Mutating a minibinder against a Bacteroidota nuclear pore complex subunit

The target was a Bacteroidota protein annotated as a nuclear pore complex subunit, possibly a single domain of it.

Target sequence: METIKILGTDDTPSVTLDAANDLFEISGRSLPEDVTAFYAPILAWLDEYAGSPNAKTVFTFKLVYFNTASSKLLLDVLMKLEEIHSDGHEVLVRWCYPEDDEDMRDAGEEYADIVDIPFEQVSYEVA

Starting minibinder, 63 residues: MSDREELEEAVAYYGEIFLRIIRRMNRKQPELRESDEALERALRDAIPSIRPMYRRKLARRNQ

Folding the sequences together gives this model.
């Protein structure tokens, strides 16, 4: 499959989707001006990936902020992962949050309540 | 359950969760303003996904 590598900005996340190297990550800040246009290639990539997924997919979210419109598109990403999981392939979401960011930690718990896939909540130190 | 009742339950369930997520993000960075219209659009755009997701949740409860 073709690799997605999107360089992040102050207002859009970095995205790496690389099935051959088992790299699936969305990181940074998500408040794109056109959220549907930003996430459309990501969702299309996941649709194709779901046809022949790796035996195990560890998908990492390392976000420091996301706006309301992004919250819906992140749910769409998680739903693609839930489809892969329900088809019998192993999926793990790694929800990474700064150790002092209880709001981001708790947002991950809210998403975990919505979708039926395993979540791993991972704190990290802020330098 | 009728299709309308199912949709209403799904919207109520997932709407409450989205509101909690949004309040957490607004608390983190209140200077990054978002309108009520942005929330309404996000919920409206989620409707096609919400019903089948809720059906799966109900099916699991019965297993």
């Amino acid at each position: 499959m073709e690799t997605i590598k999107i360089l992040g900005t102050d207002d859009t996340p970095s995205v790496t989707l690389d099935a051959a190297n088992d790299l699936f990550e969305i990181s940074g800040r998500s408040l794109p001006e056109d959220v549907t246009a930003f996430y459309a290639p990501i969702l299309a990539w996941l649709d194709e990936y779901a046809g022949s997924p790796n035996a195990k997919t560890v998908f990492t979210f390392k976000l420091v902020y996301f706006n309301t419109a992004s919250s819906k598109l992140l749910l769409d990403v998680l739903m693609k992962l839930e489809e892969i999981h329900s088809d019998g392939h192993e999926v793990l979401v790694r929800w990474c949050y700064p150790e002092d960011d209880e709001d981001m930690r708790d947002a991950g718990e809210e998403y975990a309540d919505i979708v039926d896939i395993p979540f791993e909540q991972v704190s990290y130190e802020v330098a | 359950m009728s299709d309308r009742e199912e949709l209403e339950e799904a919207v109520a369930y997932y709407g409450e969760i989205f509101l909690r997520i949004i309040r957490r993000m607004n608390r983190k960075q209140p200077e990054l303003r978002e309108s009520d219209e942005a929330l309404e659009r996000a919920l409206r755009d989620a409707i096609p996904s919400i019903r089948p997701m809720y059906r799966r949740k109900l099916a699991r409860r019965n297993q």

All structures and all gains or losses in binding were computational predictions, and none was checked by experiment.

Trial 1 made F18L in the binder's first helix, where Phe18 lay against target Ser71, Lys72 and Leu75. The mutant was about level with the starting design in silico, so the start remained the incumbent. Leu18 only grazed target Ser71 and Ile114, suggesting that a smaller hydrophobic side chain could serve without the ring's full packing.

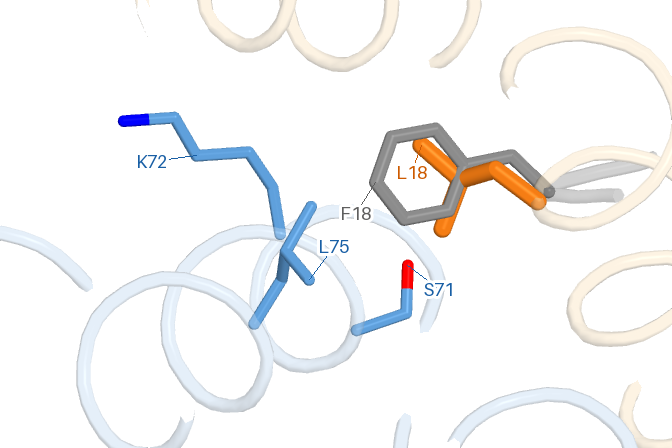
F18L with target Ser71, Lys72 and Leu75, showing the old side chain in gray, the new one in orange and target residues in blue. In every panel, a dashed line is a polar contact in that particular model; the text counts only contacts that most of the models share.

Trial 2 combined I17P/A42Q. Ile17, in the first helix, had rested on target Glu110 and Ile114, and Ala42, in the second, on target Thr68. The pair underperformed in silico and was dropped. No reliable bound arrangement emerged. Proline lacks the amide hydrogen that a helix needs, making it a likely culprit, although glutamine could also have crowded Thr68.

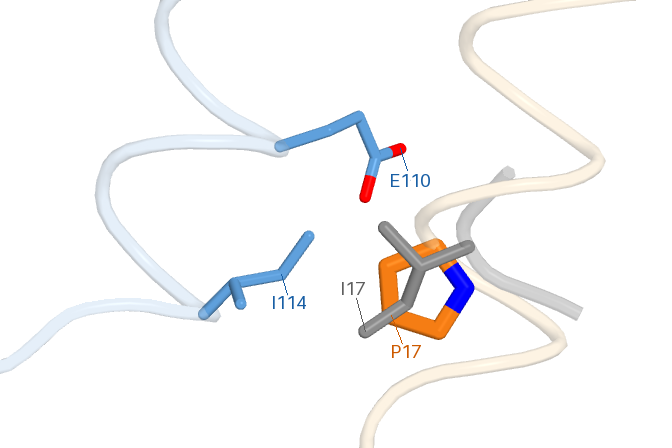
I17P beside target Glu110 and Ile114.

Trial 3 tested Y14Q at a first-helix tyrosine that leaned on target Ile114. Predicted binding hardly moved, and the incumbent stayed. Gln14 just brushed target Asp113 and Ile114. Meanwhile binder Phe18 reached Ile114 and binder Arg24 gained a salt bridge to target Asp103, while binder Arg20 lost its bridge to target Glu110. These shifts may have balanced out.

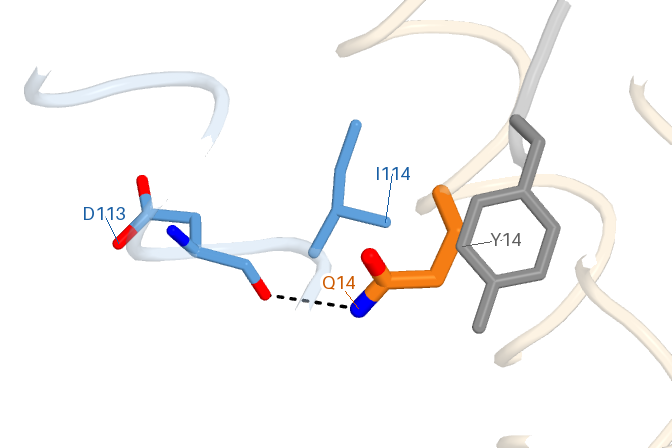
Y14Q with target Asp113 and Ile114.

Trial 4 put A38E into the second helix, where alanine had made only glancing contact with target Thr68. It outperformed the starting design in silico and became the incumbent. Glu38 found no lasting partner on the target, and binder Glu34 lost its packing against target Asn67 and its hydrogen bond to the Thr68 backbone. The contacts did not explain the gain.

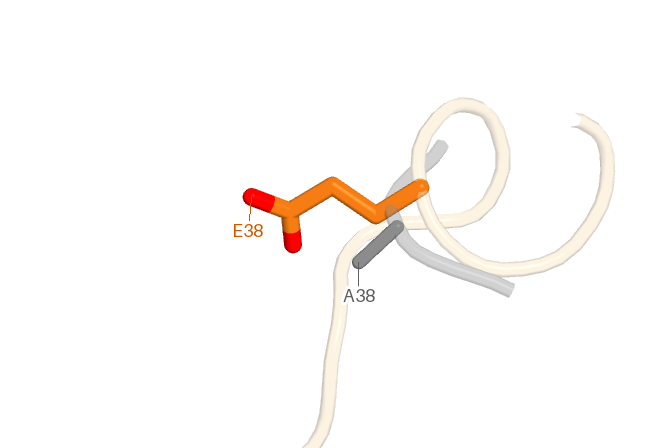
A38E, with no target residue near enough to draw.

Trial 5 added Y14L/E34D to that design. Binder Tyr14 had covered target Ile114, while Glu34, in the loop between the binder's helices, had packed against and hydrogen-bonded to target Thr68. In silico the combination underperformed, and it was discarded. Asp34 kept those contacts and added a hydrogen bond to the Thr68 backbone, but Leu14 scarcely reached Ile114. Lost packing was an incomplete explanation, since Y14Q had also loosened it without penalty, and neither mutation was isolated.

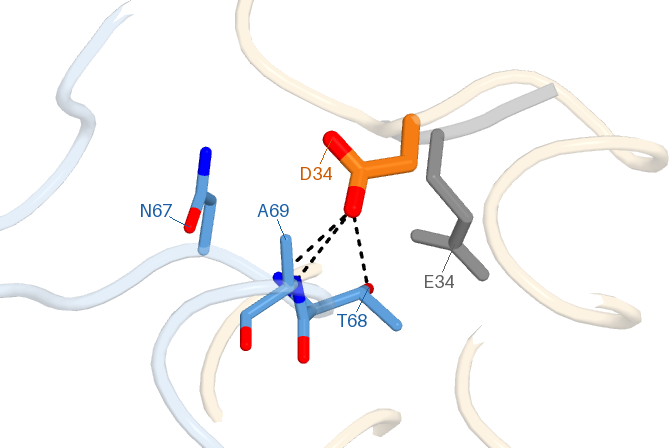
E34D next to target Asn67, Thr68 and Ala69.

Trial 6 made Q29E at a loop glutamine that sat against target Tyr65. The computed result matched the incumbent, which was retained. Binder Glu29 stayed on Tyr65 and formed a salt bridge with target Arg29. That attraction may only have repaid the cost of stripping water from the charges.

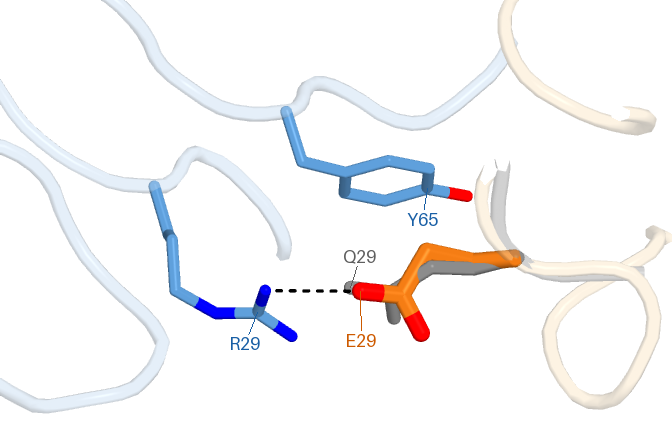
Binder mutation Q29E with target Arg29 and Tyr65.

Trial 7 paired E34D/P52A. Loop residue Glu34 had held target Thr68 through packing and a hydrogen bond, and Pro52, in the second helix, had no persistent target contact. This variant outperformed the incumbent by a wide margin in silico and replaced it, carrying E34D/A38E/P52A forward. Asp34 again added a hydrogen bond to the Thr68 backbone, while Ala52 stayed off the target. Binder Phe18, Leu32 and Leu39 picked up packing against target Leu75, Leu31 and Thr68, respectively, though binder Arg56 lost its salt bridge to target Glu82. Removing a proline plausibly made the helix more regular, but the gain could be assigned only to the pair.

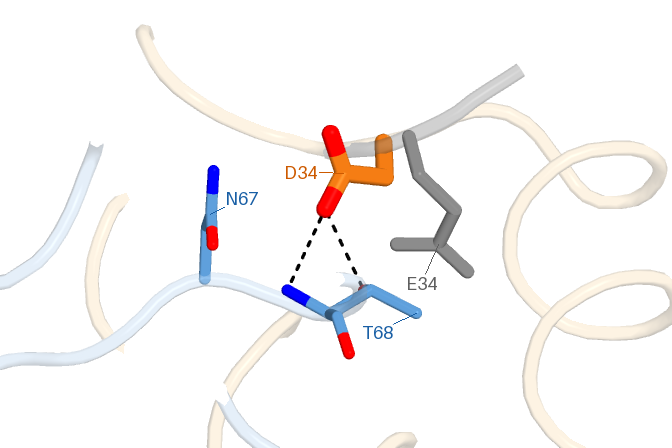
E34D alongside target Asn67 and Thr68.

Trial 8 tried R20G in the first helix, where Arg20 by then only skimmed target Glu110. There was no appreciable change in silico, and arginine was kept. Gly20 was just as marginal against Glu110, so the long charged side chain probably contributed little.

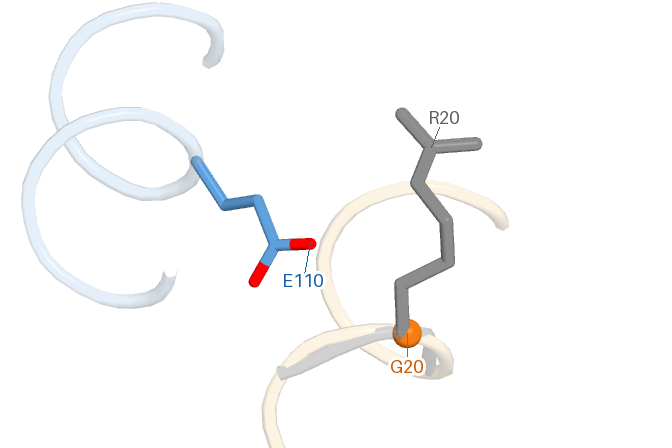
R20G near target Glu110.

Trial 9 introduced L32Y at a loop leucine nestled against target Leu31 and Tyr65. The prediction was essentially a tie, leaving the incumbent in place. Tyr32 retained Leu31 and hydrogen-bonded to target Arg29 but no longer packed against Tyr65, which gained a hydrogen bond with the backbone of binder Met25. It looked like an even trade of nonpolar for polar contact.

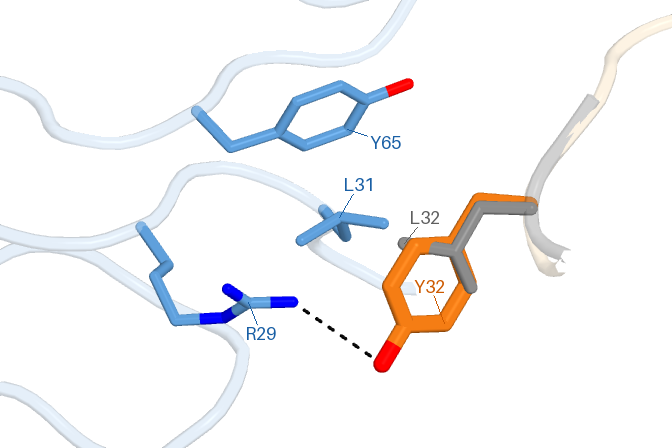
L32Y among target Arg29, Leu31 and Tyr65.

Trial 10 made K57H in the second helix, where Lys57 formed a salt bridge with target Glu82. The mutant underperformed heavily in silico and was rejected. His57 had no stable target contact, and binder Met53 and Arg56 lost their packing against target Glu82 and Glu83, respectively. Histidine, shorter and mostly neutral, likely lacked both the reach and the charge for this acidic patch.

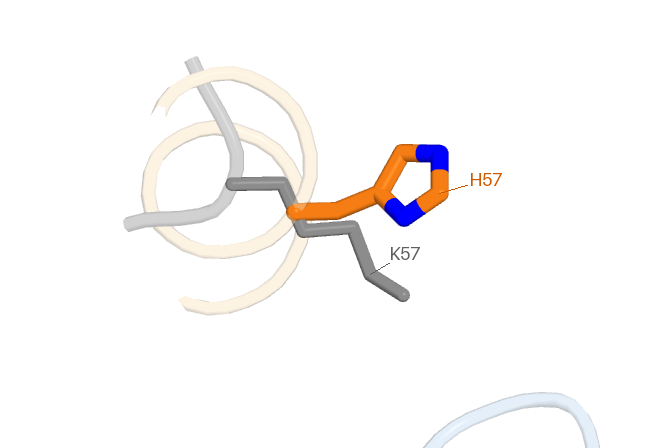
K57H, with the old binder overlaid on the new pose and no target residue close enough to draw.

Trial 11 combined F18S/L32F. On the binder, Phe18 had lain across target Ser71, Lys72 and Leu75, and Leu32 had touched target Leu31 and Tyr65. The pair greatly underperformed the incumbent in silico and was set aside. The modelled complex was too uncertain for contacts to be read. Since leucine had been tolerated at 18 and tyrosine at 32, the likelier cause was a small polar serine in a hydrophobic position, though it was not tested alone.

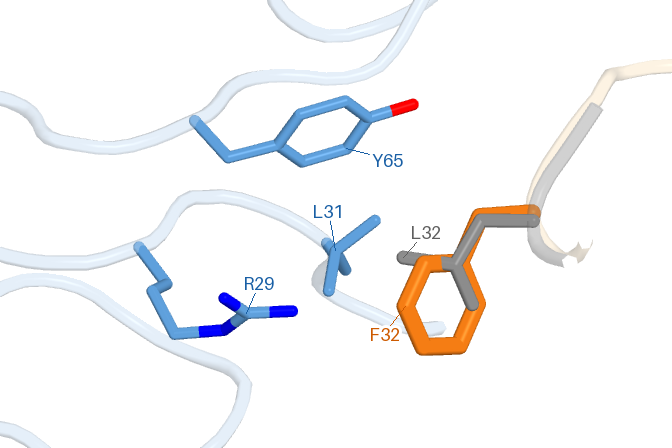
L32F with target Arg29, Leu31 and Tyr65.

Trial 12 tested D34E/M53W. Loop residue Asp34 had hydrogen-bonded to target Thr68, and second-helix Met53 had fitted against target Met79, Glu82 and Ile114. Variant and incumbent performed alike in silico, so neither mutation was adopted. Glu34 reproduced the aspartate's contacts, including the backbone hydrogen bond, while Trp53 kept methionine's partners and added a hydrogen bond to Glu82. Unless opposing effects cancelled, either acid suited position 34 and position 53 had room for a large ring.

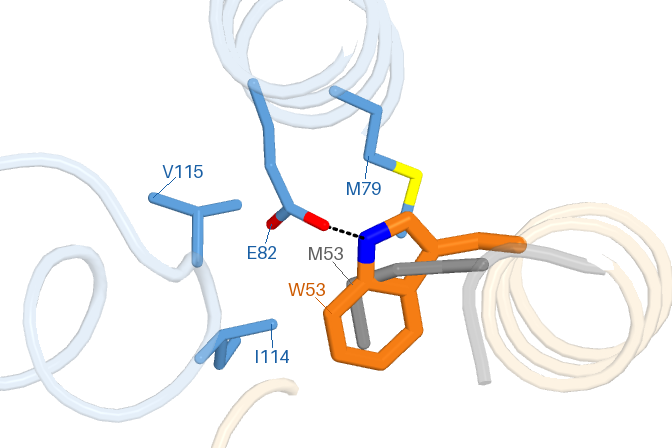
M53W against target Met79, Glu82, Ile114 and Val115.

Trial 13 made D36E/R44E at second-helix positions that had no regular contact with the target. Predicted binding stayed about the same, and the incumbent stood. Neither glutamate engaged the target, which was probably why even a charge reversal was tolerated.

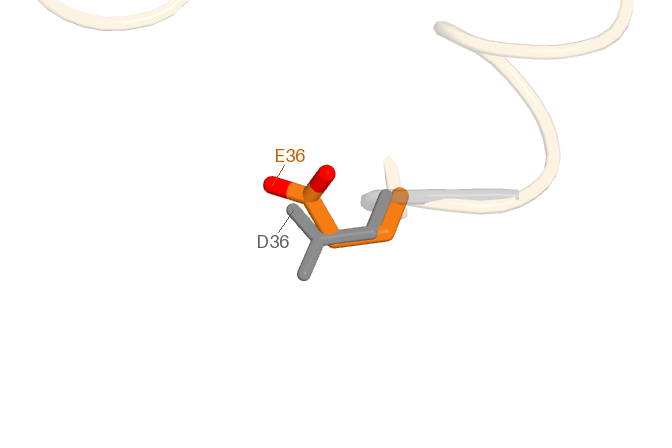
D36E, with no target residue within drawing range.

Trial 14 changed the first helix with M25E/K28A. Met25 had sat among target Tyr65, Phe66 and Met104, while Lys28 had lain along target Tyr65 and Asp103 and formed a salt bridge with Asp101. In silico this design underperformed severely, and it was not kept. Glu25 held only Phe66, Ala28 hardly reached Asp103, and binder Arg24 lost its bridge to target Asp106. Placing a carboxylate in a hydrophobic patch and removing a positive charge beside acidic residues could each have hurt.

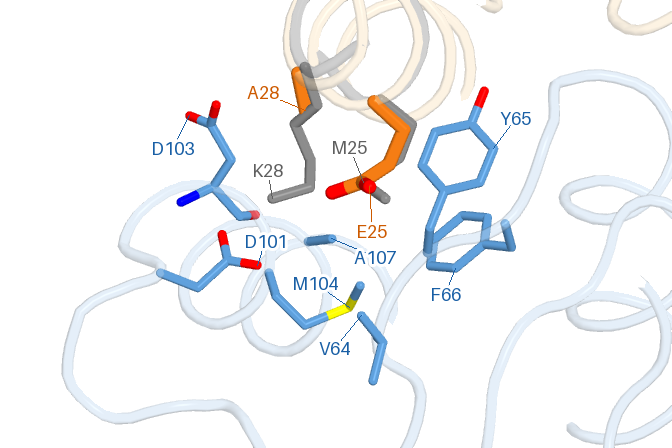
M25E/K28A with target Val64, Tyr65, Phe66, Asp101, Asp103, Met104 and Ala107.

Trial 15 made I50V in the second helix, where Ile50 lightly touched target Leu75 and Met79. The mutant underperformed by a large margin in silico, so isoleucine stayed. Val50 lost steady contact with the target, and binder Met25, Leu39 and Met53 came away from target Tyr65, Thr68 and Glu82, respectively. New salt bridges from binder Arg56 and Arg60 did not compensate. Isoleucine's extra carbon may have helped seat the helices, since its direct contacts seemed too slight to explain the loss.

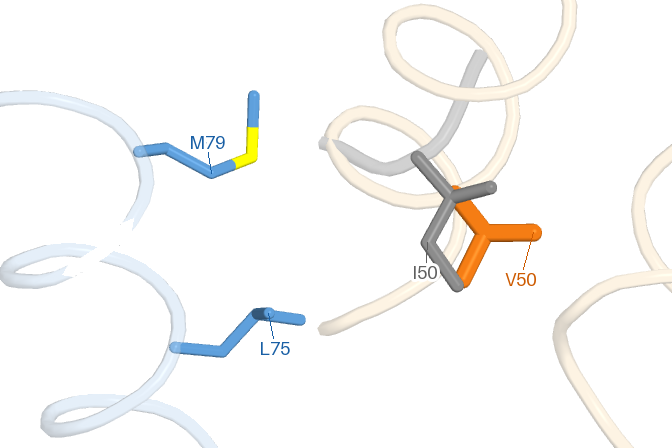
I50V near target Leu75 and Met79.

Trial 16 paired R24N/D34T. First-helix Arg24 had lain over target Ala107 and formed salt bridges with Asp103, Asp106 and Glu110, while binder Asp34 had gripped target Thr68. The incumbent far outperformed this variant in silico and was retained. Asn24 only grazed Asp103 and Glu110, and Thr34 still hydrogen-bonded to Thr68 but not to its backbone. Binder Lys57 also lost its bridge to target Glu82. Removing arginine from the acidic cluster was the more obvious suspect, but the effects were not separated.

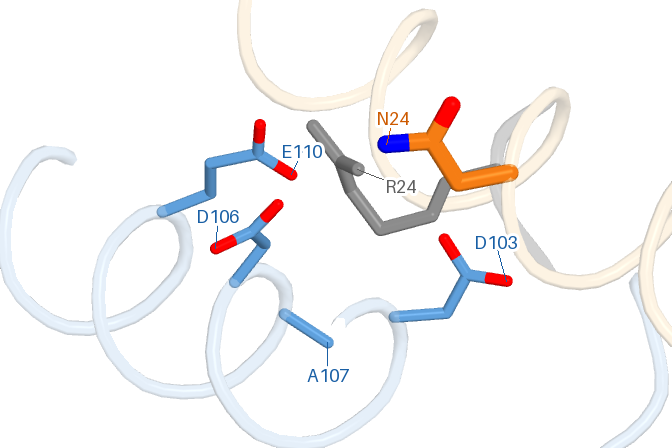
R24N facing target Asp103, Asp106, Ala107 and Glu110.

Trial 17 tried K57N at the second-helix lysine paired with target Glu82. It underperformed sharply in silico and was dropped. Asn57 made no sustained target contact, and farther away binder Asp34 lost its hydrogen bond to the backbone of target Thr68. Together with K57H, this suggested that the position needed a long, positively charged side chain.

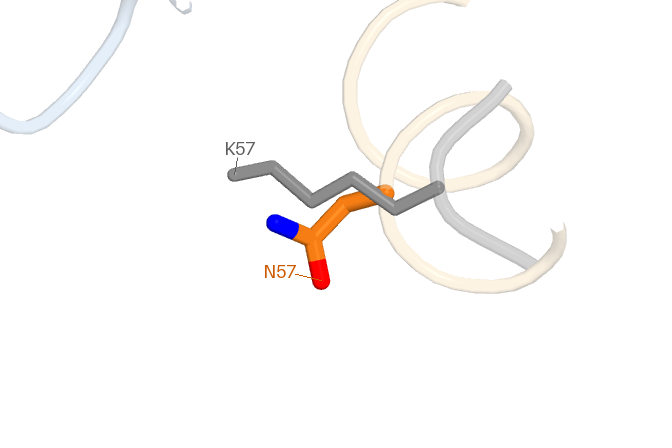
K57N, with the old binder superimposed on the new pose and no target residue near enough to show.

Trial 18 made R20K at the first-helix arginine on the fringe of target Glu110. The outcome was on a par with the incumbent in silico, and the mutation was not taken up. Lys20 made the same faint contact, consistent with the glycine result that charge mattered little here.

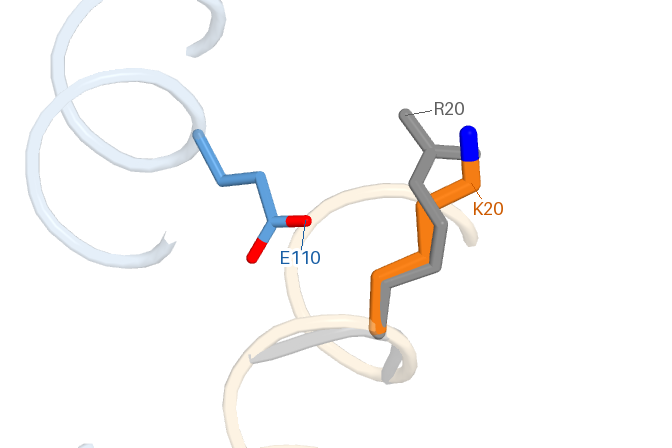
R20K beside target Glu110.

The best design overall was the one from trial 7, carrying E34D/A38E/P52A, which far outperformed the start in silico and had a confidently predicted interface.

Final sequence: MSDREELEEAVAYYGEIFLRIIRRMNRKQPELRDSDEELERALRDAIPSIRAMYRRKLARRNQ

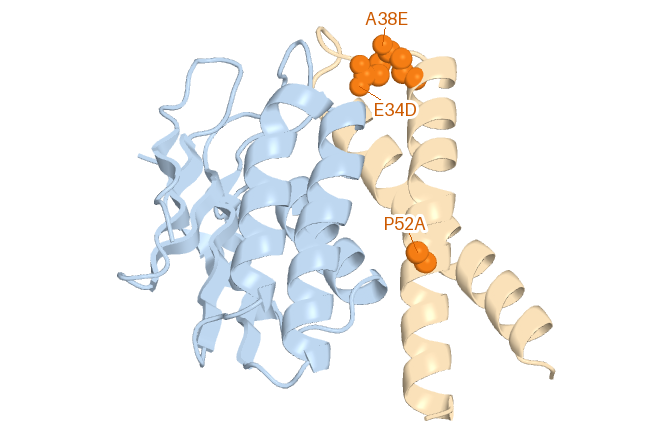
The whole final complex, with the target in pale blue, the binder in pale orange and the side chains changed by E34D/A38E/P52A as orange spheres.

The predictions favored a hydrophobic center bordered by long positive side chains. In the center, binder Phe18 met target Ser71, Lys72 and Leu75, binder Ile21 and Met25 covered the area around target Phe66, and binder Ile17 and Met53 met target Ile114. Leucine was tolerated at 18, as was tryptophan at 53 alongside D34E, whereas position 50 strongly preferred isoleucine to valine. At the edges, the clearest charge requirement was binder Lys57 opposite target Glu82. Binder Arg24 and Lys28, facing the target's acidic stretch from Asp101 to Glu110, also looked important, although the evidence for them, as for Ile17 and Met25, came from paired mutations.

The models also favored an acidic residue at binder position 34 hydrogen-bonding to target Thr68, glutamate at 38 and, in combination with Asp34, alanine over proline at 52. Neither 38 nor 52 needed a steady target contact. Binder positions 20, 36 and 44 were permissive, and extra polar bonds from 29 or 32 to target Arg29 brought no predicted benefit. The changes to avoid, on this computed evidence, were proline within a helix, small polar or charged residues in the hydrophobic center, and short neutral replacements for the basic residues at 24, 28 and 57.